Nanobody recognition of an RHS repeat protein from Chloroflexota

The surface that the nanobody covers is made of a short helix, neighboring loops and an extended strand of the target, an RHS repeat protein from Chloroflexota (the sequence may be a single domain of it). It mixes aromatic side chains with charges of both signs. All structures and binding outcomes described here are computational predictions, not measured results.

Target sequence: MRVDVKPLTHWVIYKGYTVRFTRRSPQRTEGVLTTPEGVQVRFTYDASNRIITLPNERIRIDEYGWEVERMPYEPSNDT

Starting nanobody sequence: QVQLQESGGGLVQPGGSLRLSCAASGRTSGINLMSWFRQAPGKEREFVAVANRELGRSFYADSVQGRFTVSRDDAKNTVYLQMNSLKPEDTAVYYCAIEQRLTRYKNRIYWGQGTQVTVSS

Folding the sequences together gives this model.
């Protein structure tokens, strides 16, 4: 199974980010984004629903990499 | 609602230049990304260039880097694409696309109808 990361790649360009991939699997891509300001942020990308998960939010993108929706996100509390 | 009107397409010889324009009208507040895509016959629509208002920076597809320049005039809500050193492989319908922020959480994407660029002897 192939992971279609083309929408993510376009989104990265539009935002002026750079990206380093740390893990790729059939439906999930993981890595580190570097913002235009030089800030590094971990992310995951789920190609099945085109959701980018950041520490404090999720972003849904369309097939061309345009942001359609931003959603607040808090990781599970495991304590 | 936003309406987009592209102009400036046409027939040009290899090595020539064209300048495309895309004017946004209607409810134009909140426009951030203004961009160009293109679609050649039998191919998928592909990204060409984007001007990001919030960053004040522009980004390009590798295939056009150094030959094309995107710019914008925010007072006129207009994006331009200056295309230099044109090649036959640049032949395509060129589409304007914009991102309008509706809220902090939602955007709306608008596409123009396209303008034909043909690079041929």

Residues are numbered sequentially along each chain, without an antibody scheme. At the outset, the nanobody's CDR2 lies against the target's helix around Ile13 and Tyr14, CDR3 runs beside target residues Glu67 to Pro72, and CDR1, CDR3 and framework side chains gather around the target's Tyr64 and Trp66. Every swap is made in the nanobody, and each design is compared with the parent sequence, the best one up to that point.

Leu33→Arg/Tyr105→Arg is disfavored by the calculation. In CDR1, Leu33 rests on the target's Trp66; arginine keeps that contact, reaches Tyr14 and forms a salt bridge with Glu67. In CDR3, Arg105 retains the backbone hydrogen bond to target Arg70 and the contact with Pro72, but no longer packs against Arg70. The new salt bridge may not repay the cost of fitting a long, charged side chain between aromatic rings, though either swap could be responsible.

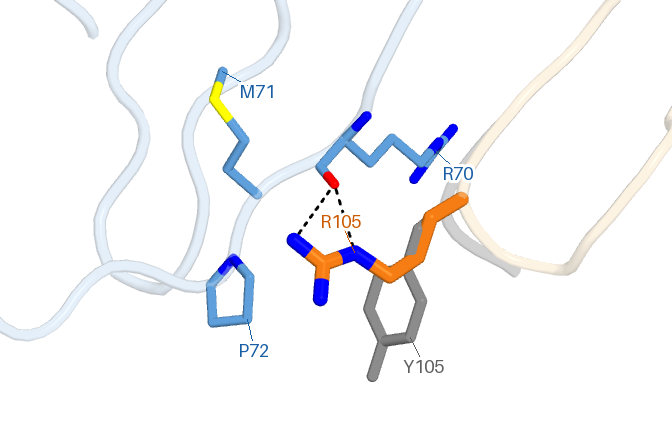
Tyr105→Arg beside Arg70, Met71 and Pro72, with the old side chain in gray, the new one in orange and target residues in blue. Here and below, any dashes link polar atoms that lie close in one sampled model; some don't hold up in repeat predictions, and the text doesn't count them.

Arg101→Gln leaves the calculated standing about where it was. This CDR3 arginine lies near the target's Lys15 and Arg70, both positive like itself. Glutamine removes that apparent repulsion but finds no stable contact, and the parent sequence is kept.

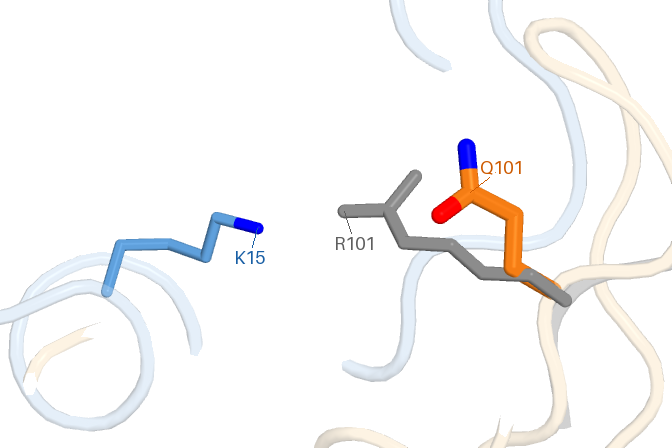
Arg101→Gln near the target's Lys15.

With Tyr105→Arg alone, the calculation has no real preference. The backbone hydrogen bond to target Arg70 survives, while tyrosine's packing against Arg70 and Pro72 is lost, and the nanobody's Leu33 now touches target Tyr14. The swap is not adopted, but its neutrality points to Arg33 as the likelier liability in the earlier pair.

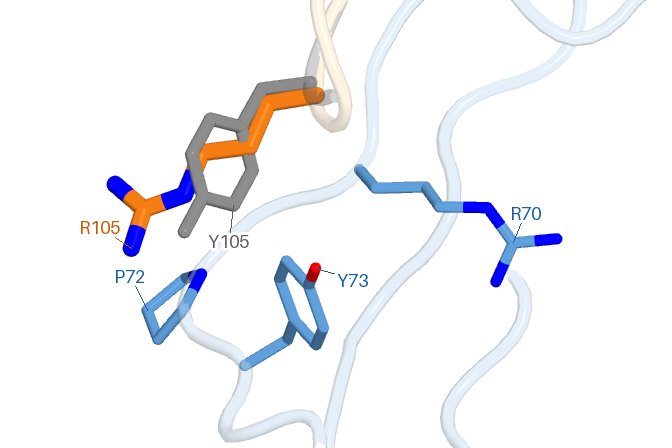
Tyr105→Arg with the target's Arg70, Pro72 and Tyr73.

Ile109→Val is likewise neither favored nor disfavored. Valine, one carbon shorter, still reaches the target's Trp66 from CDR3. Elsewhere Leu33 meets target Tyr14 and Asn107 gains a hydrogen bond to target Glu67, to no net effect. Either branched side chain seems adequate, and isoleucine stays.

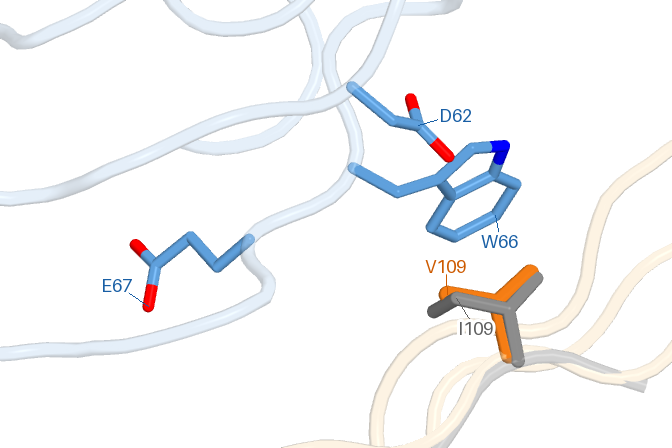
Ile109→Val among the target's Asp62, Trp66 and Glu67.

Ala97→Ile is favored by the calculation. Both residues touch the target's Trp66 from the base of CDR3, but isoleucine offers the indole ring more nonpolar surface and probably fills space that a methyl group leaves empty. Nearby Glu99 also gains a hydrogen bond to the backbone of target Glu67. This design becomes the parent sequence.

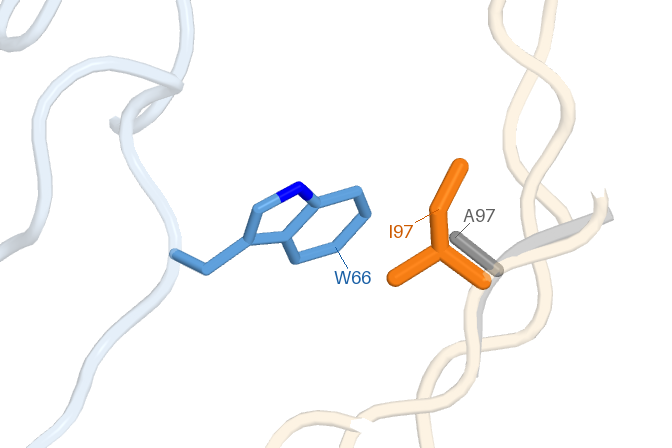
Ala97→Ile against the target's Trp66.

The calculation favors Leu33→Ala/Tyr105→Arg. Where leucine touches only the target's Trp66, alanine touches Tyr14 as well. Arg105 keeps the backbone bond to target Arg70 and the contact with Pro72, and here packs against Arg70 too. The nanobody's Glu99 turns from the like-charged Glu67 to lie against Tyr14 and hydrogen-bond with it, while Leu55 gains target Lys15 and Phe47 lets go of Tyr14. A smaller residue 33 plausibly makes room for this rearrangement, although alanine is not tested alone. Both swaps enter the parent sequence, joining Ile97.

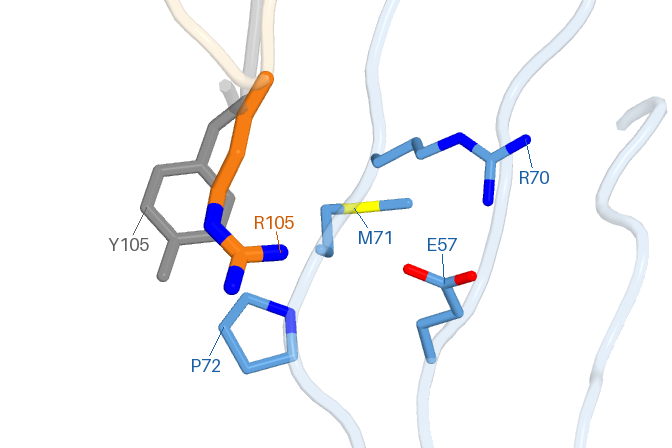
Tyr105→Arg alongside the target's Glu57, Arg70, Met71 and Pro72.

Asn107→Met is strongly disfavored. Asparagine ties CDR3 to the target through a hydrogen bond to the backbone of Glu67 and a main-chain pairing with Val68. Methionine loses both and merely leans on Glu67 and Arg70. The nanobody's Lys106 also leaves target Glu69, and Phe59 leaves Tyr14. A short polar side chain appears to hold the loop in register with the strand, which nonpolar bulk cannot do.

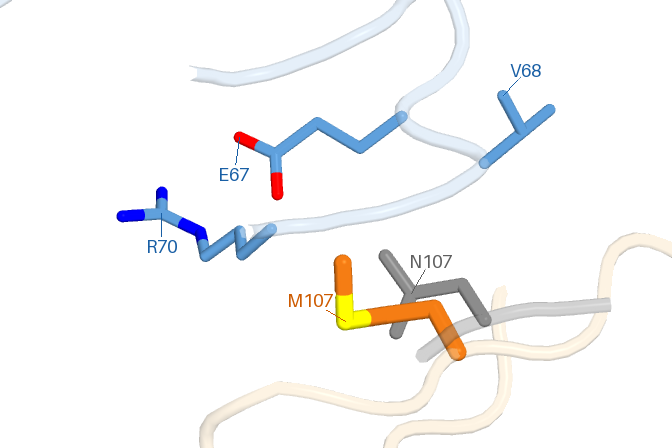
Asn107→Met next to the target's Glu67, Val68 and Arg70.

Leu55→Asn/Asn107→Pro is also disfavored by a wide margin. In CDR2, Asn55 only grazes the target's Lys15 and Pro36, against which leucine packs. Pro107, lacking both a side-chain amide and a backbone NH, rests on target Glu67 without asparagine's hydrogen bonds. Arg101 gains a salt bridge to Glu67, but Glu99 leaves target Trp66 and again lies near Glu67. The lost strand pairing could explain much of the result, so the cost of Asn55 is uncertain.

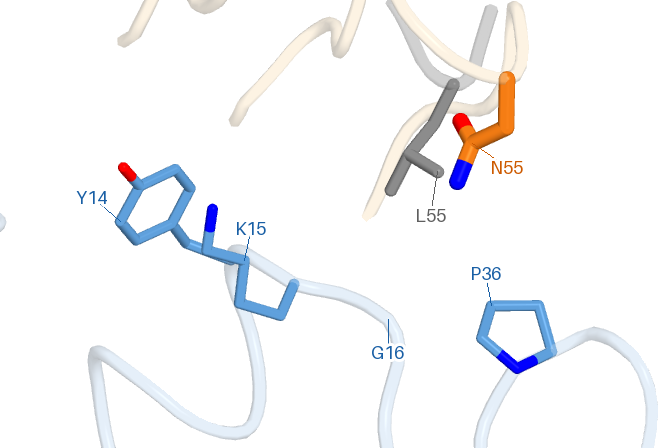
Leu55→Asn near the target's Tyr14, Lys15, Gly16 and Pro36.

The calculation weighs heavily against Arg101→Tyr/Ile109→Tyr. In the parent sequence, Arg101 lies near the target's Lys15 and Ile109 rests on Trp66. With both tyrosines, no reliable binding arrangement emerges, so new contacts cannot be described. Crowding beside Trp66 is one possibility, but this pair alone cannot assign the cause.

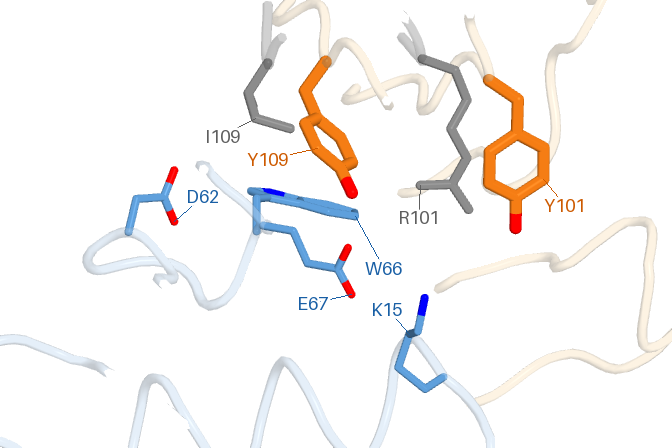
Ile109→Tyr and Arg101→Tyr with the target's Lys15, Asp62, Trp66 and Glu67.

Ala33→Pro/Arg105→Tyr is disfavored. Proline keeps the target's Trp66 but loses Tyr14. Tyrosine spreads over target Glu57, Arg70, Met71 and Pro72, yet lacks the backbone bond to Arg70. Contacts on the target's helix shuffle too: Phe37 and Phe47 gain Tyr14 while Phe59 loses it, Phe47 leaves Ile13, and Leu55 moves from Lys15 to Gly16. Since tyrosine and arginine were interchangeable earlier, proline's rigid backbone is a reasonable but unproven suspect.

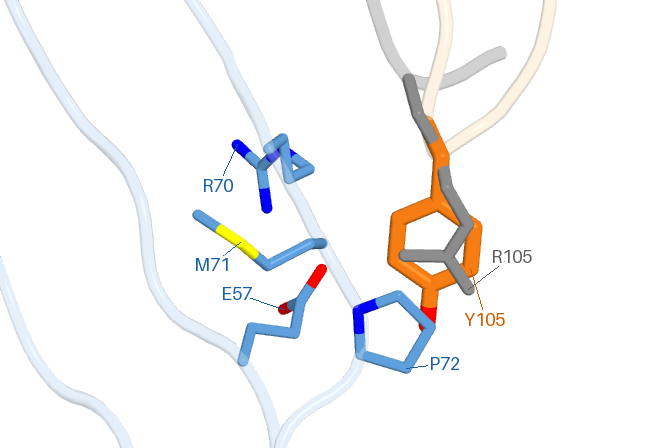
Arg105→Tyr beside the target's Glu57, Arg70, Met71 and Pro72.

Leu102→Ile/Arg108→Lys makes little difference to the calculation. Neither CDR3 position holds a lasting contact with the target before or after, and both swaps conserve the side chain's character. The parent sequence stands.

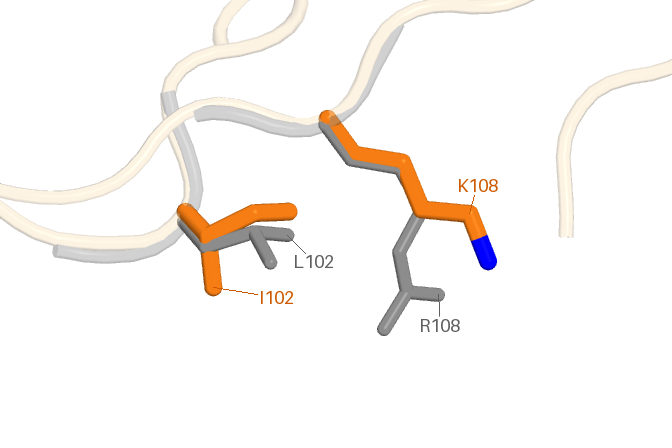
Leu102→Ile and Arg108→Lys, with no target residue close enough to be drawn.

Ala33→Trp/Phe59→Trp is sharply disfavored. Ala33 fits against the target's Tyr14 and Trp66, while Phe59 in CDR2 covers Ile13, Tyr14 and Gly16. With an indole at each position, the model cannot place the nanobody with confidence. Either enlargement might obstruct a close fit.

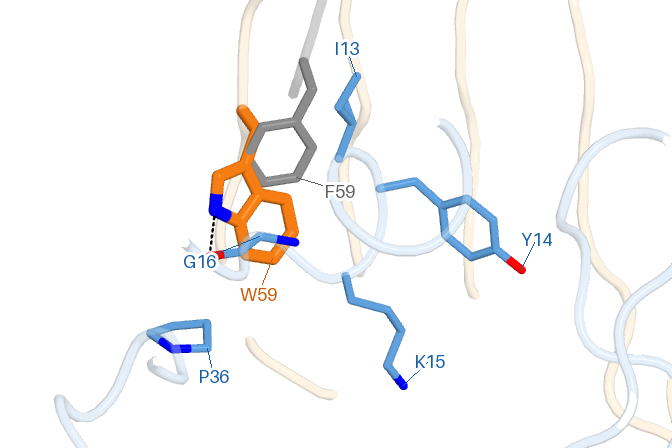
Phe59→Trp by the target's Ile13, Tyr14, Lys15, Gly16 and Pro36.

For Glu99→Leu/Arg105→Asn, the calculation is again strongly unfavorable. Leucine cannot reproduce glutamate's hydrogen bond to the target's Tyr14, and only brushes Tyr14, Trp66 and Glu67. Asn105 keeps the backbone bond to target Arg70 but gives up the packing on Arg70 and Pro72. Although Ile109 gains target Val68, Ala33 loses both its aromatic partners, suggesting that the center of the interface loosens. The swaps' separate shares are unknown.

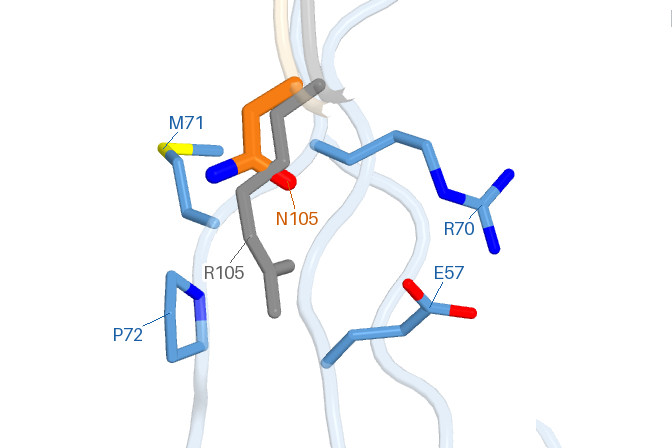
Arg105→Asn with the target's Glu57, Arg70, Met71 and Pro72.

Ala33→Trp on its own is heavily disfavored. Alanine's contacts with the target's Tyr14 and Trp66 give way to a complex too uncertain to interpret, probably because the space is too tight for another large ring. This swap suffices to account for the double-tryptophan result, leaving Trp59 unjudged.

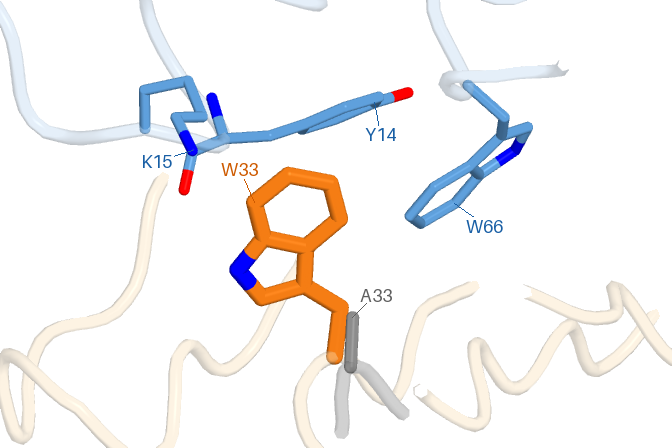
Ala33→Trp near the target's Tyr14, Lys15 and Trp66.

Arg101→Tyr comes out roughly level with the parent sequence, which is retained. Tyrosine removes the positive charge near the target's Lys15 and scarcely touches it, while the nanobody's Glu99 gains a salt bridge to that lysine. This tolerance implicates Tyr109, alone or in combination, in the large setback for the double-tyrosine design.

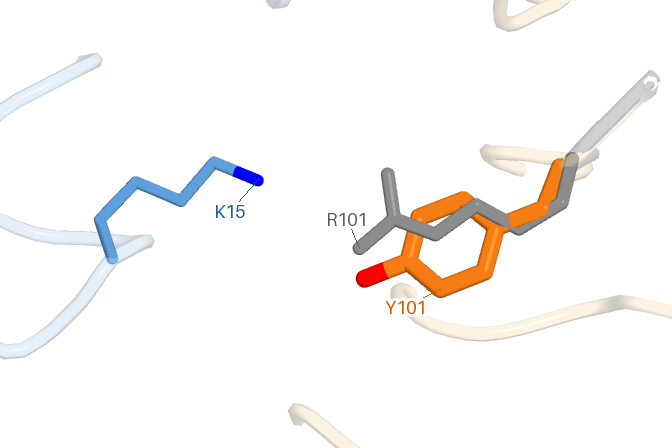
Arg101→Tyr near the target's Lys15.

The calculation disfavors Phe59→Arg/Arg105→Ser. Arg59 still meets the target's Ile13 and Gly16 and adds a hydrogen bond to the Gly16 backbone, but loses Tyr14; Leu55 also gains Gly16. Ser105 preserves the backbone bond to target Arg70 without packing on Arg70 or Pro72. The new polar contact seems not to offset the lost packing, though the two swaps cannot be separated.

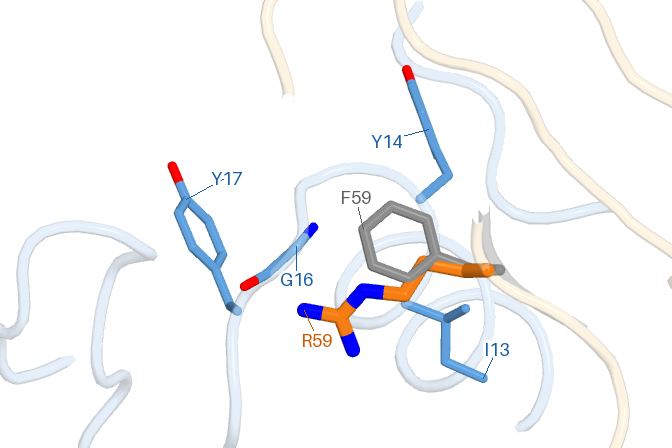
Phe59→Arg with the target's Ile13, Tyr14, Gly16 and Tyr17.

The best design overall carries Leu33→Ala/Ala97→Ile/Tyr105→Arg. The calculation favors it greatly over the starting nanobody and models its interface with confidence.

Final nanobody sequence: QVQLQESGGGLVQPGGSLRLSCAASGRTSGINAMSWFRQAPGKEREFVAVANRELGRSFYADSVQGRFTVSRDDAKNTVYLQMNSLKPEDTAVYYCIIEQRLTRRKNRIYWGQGTQVTVSS

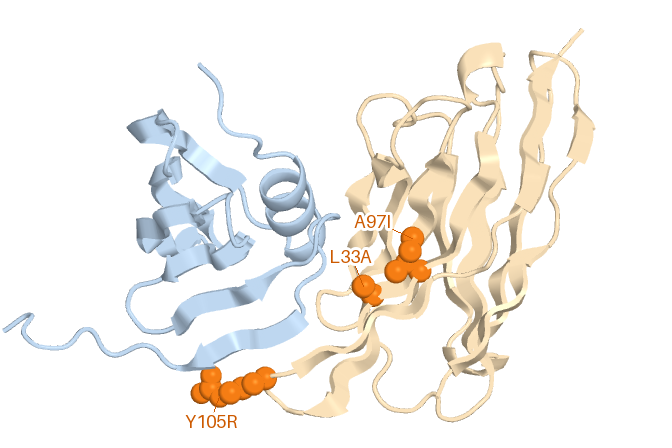
The whole final complex, with the target in pale blue, the nanobody in pale orange and the side chains that differ from the start as orange spheres.

The predictions favor a binder that closely surrounds the target's Trp66 and Tyr14. That means a small residue such as alanine at position 33, a larger branched hydrophobe at 97, and isoleucine or valine at 109. Glu99, hydrogen-bonded to Tyr14, appears worth keeping, as do Phe59 and Leu55 over the target's helix, although these are changed only in pairs. Framework residues Phe37, Arg45 and Trp111 on target Tyr64, and Phe47 on His10 and Ile13, complete this face but are never varied.

Along the target's strand, the predictions favor Asn107 with its bonds to the Glu67 and Val68 backbone, and a long side chain at 105 whose main chain pairs with Arg70. Position 101 tolerates varied chemistry, and 102 and 108 accept conservative swaps. The choices to avoid are tryptophan at 33 and replacements at 107 that break its hydrogen bonds, and probably arginine or proline at 33 and tyrosine at 109. On this surface, an added salt bridge does not by itself improve predicted binding.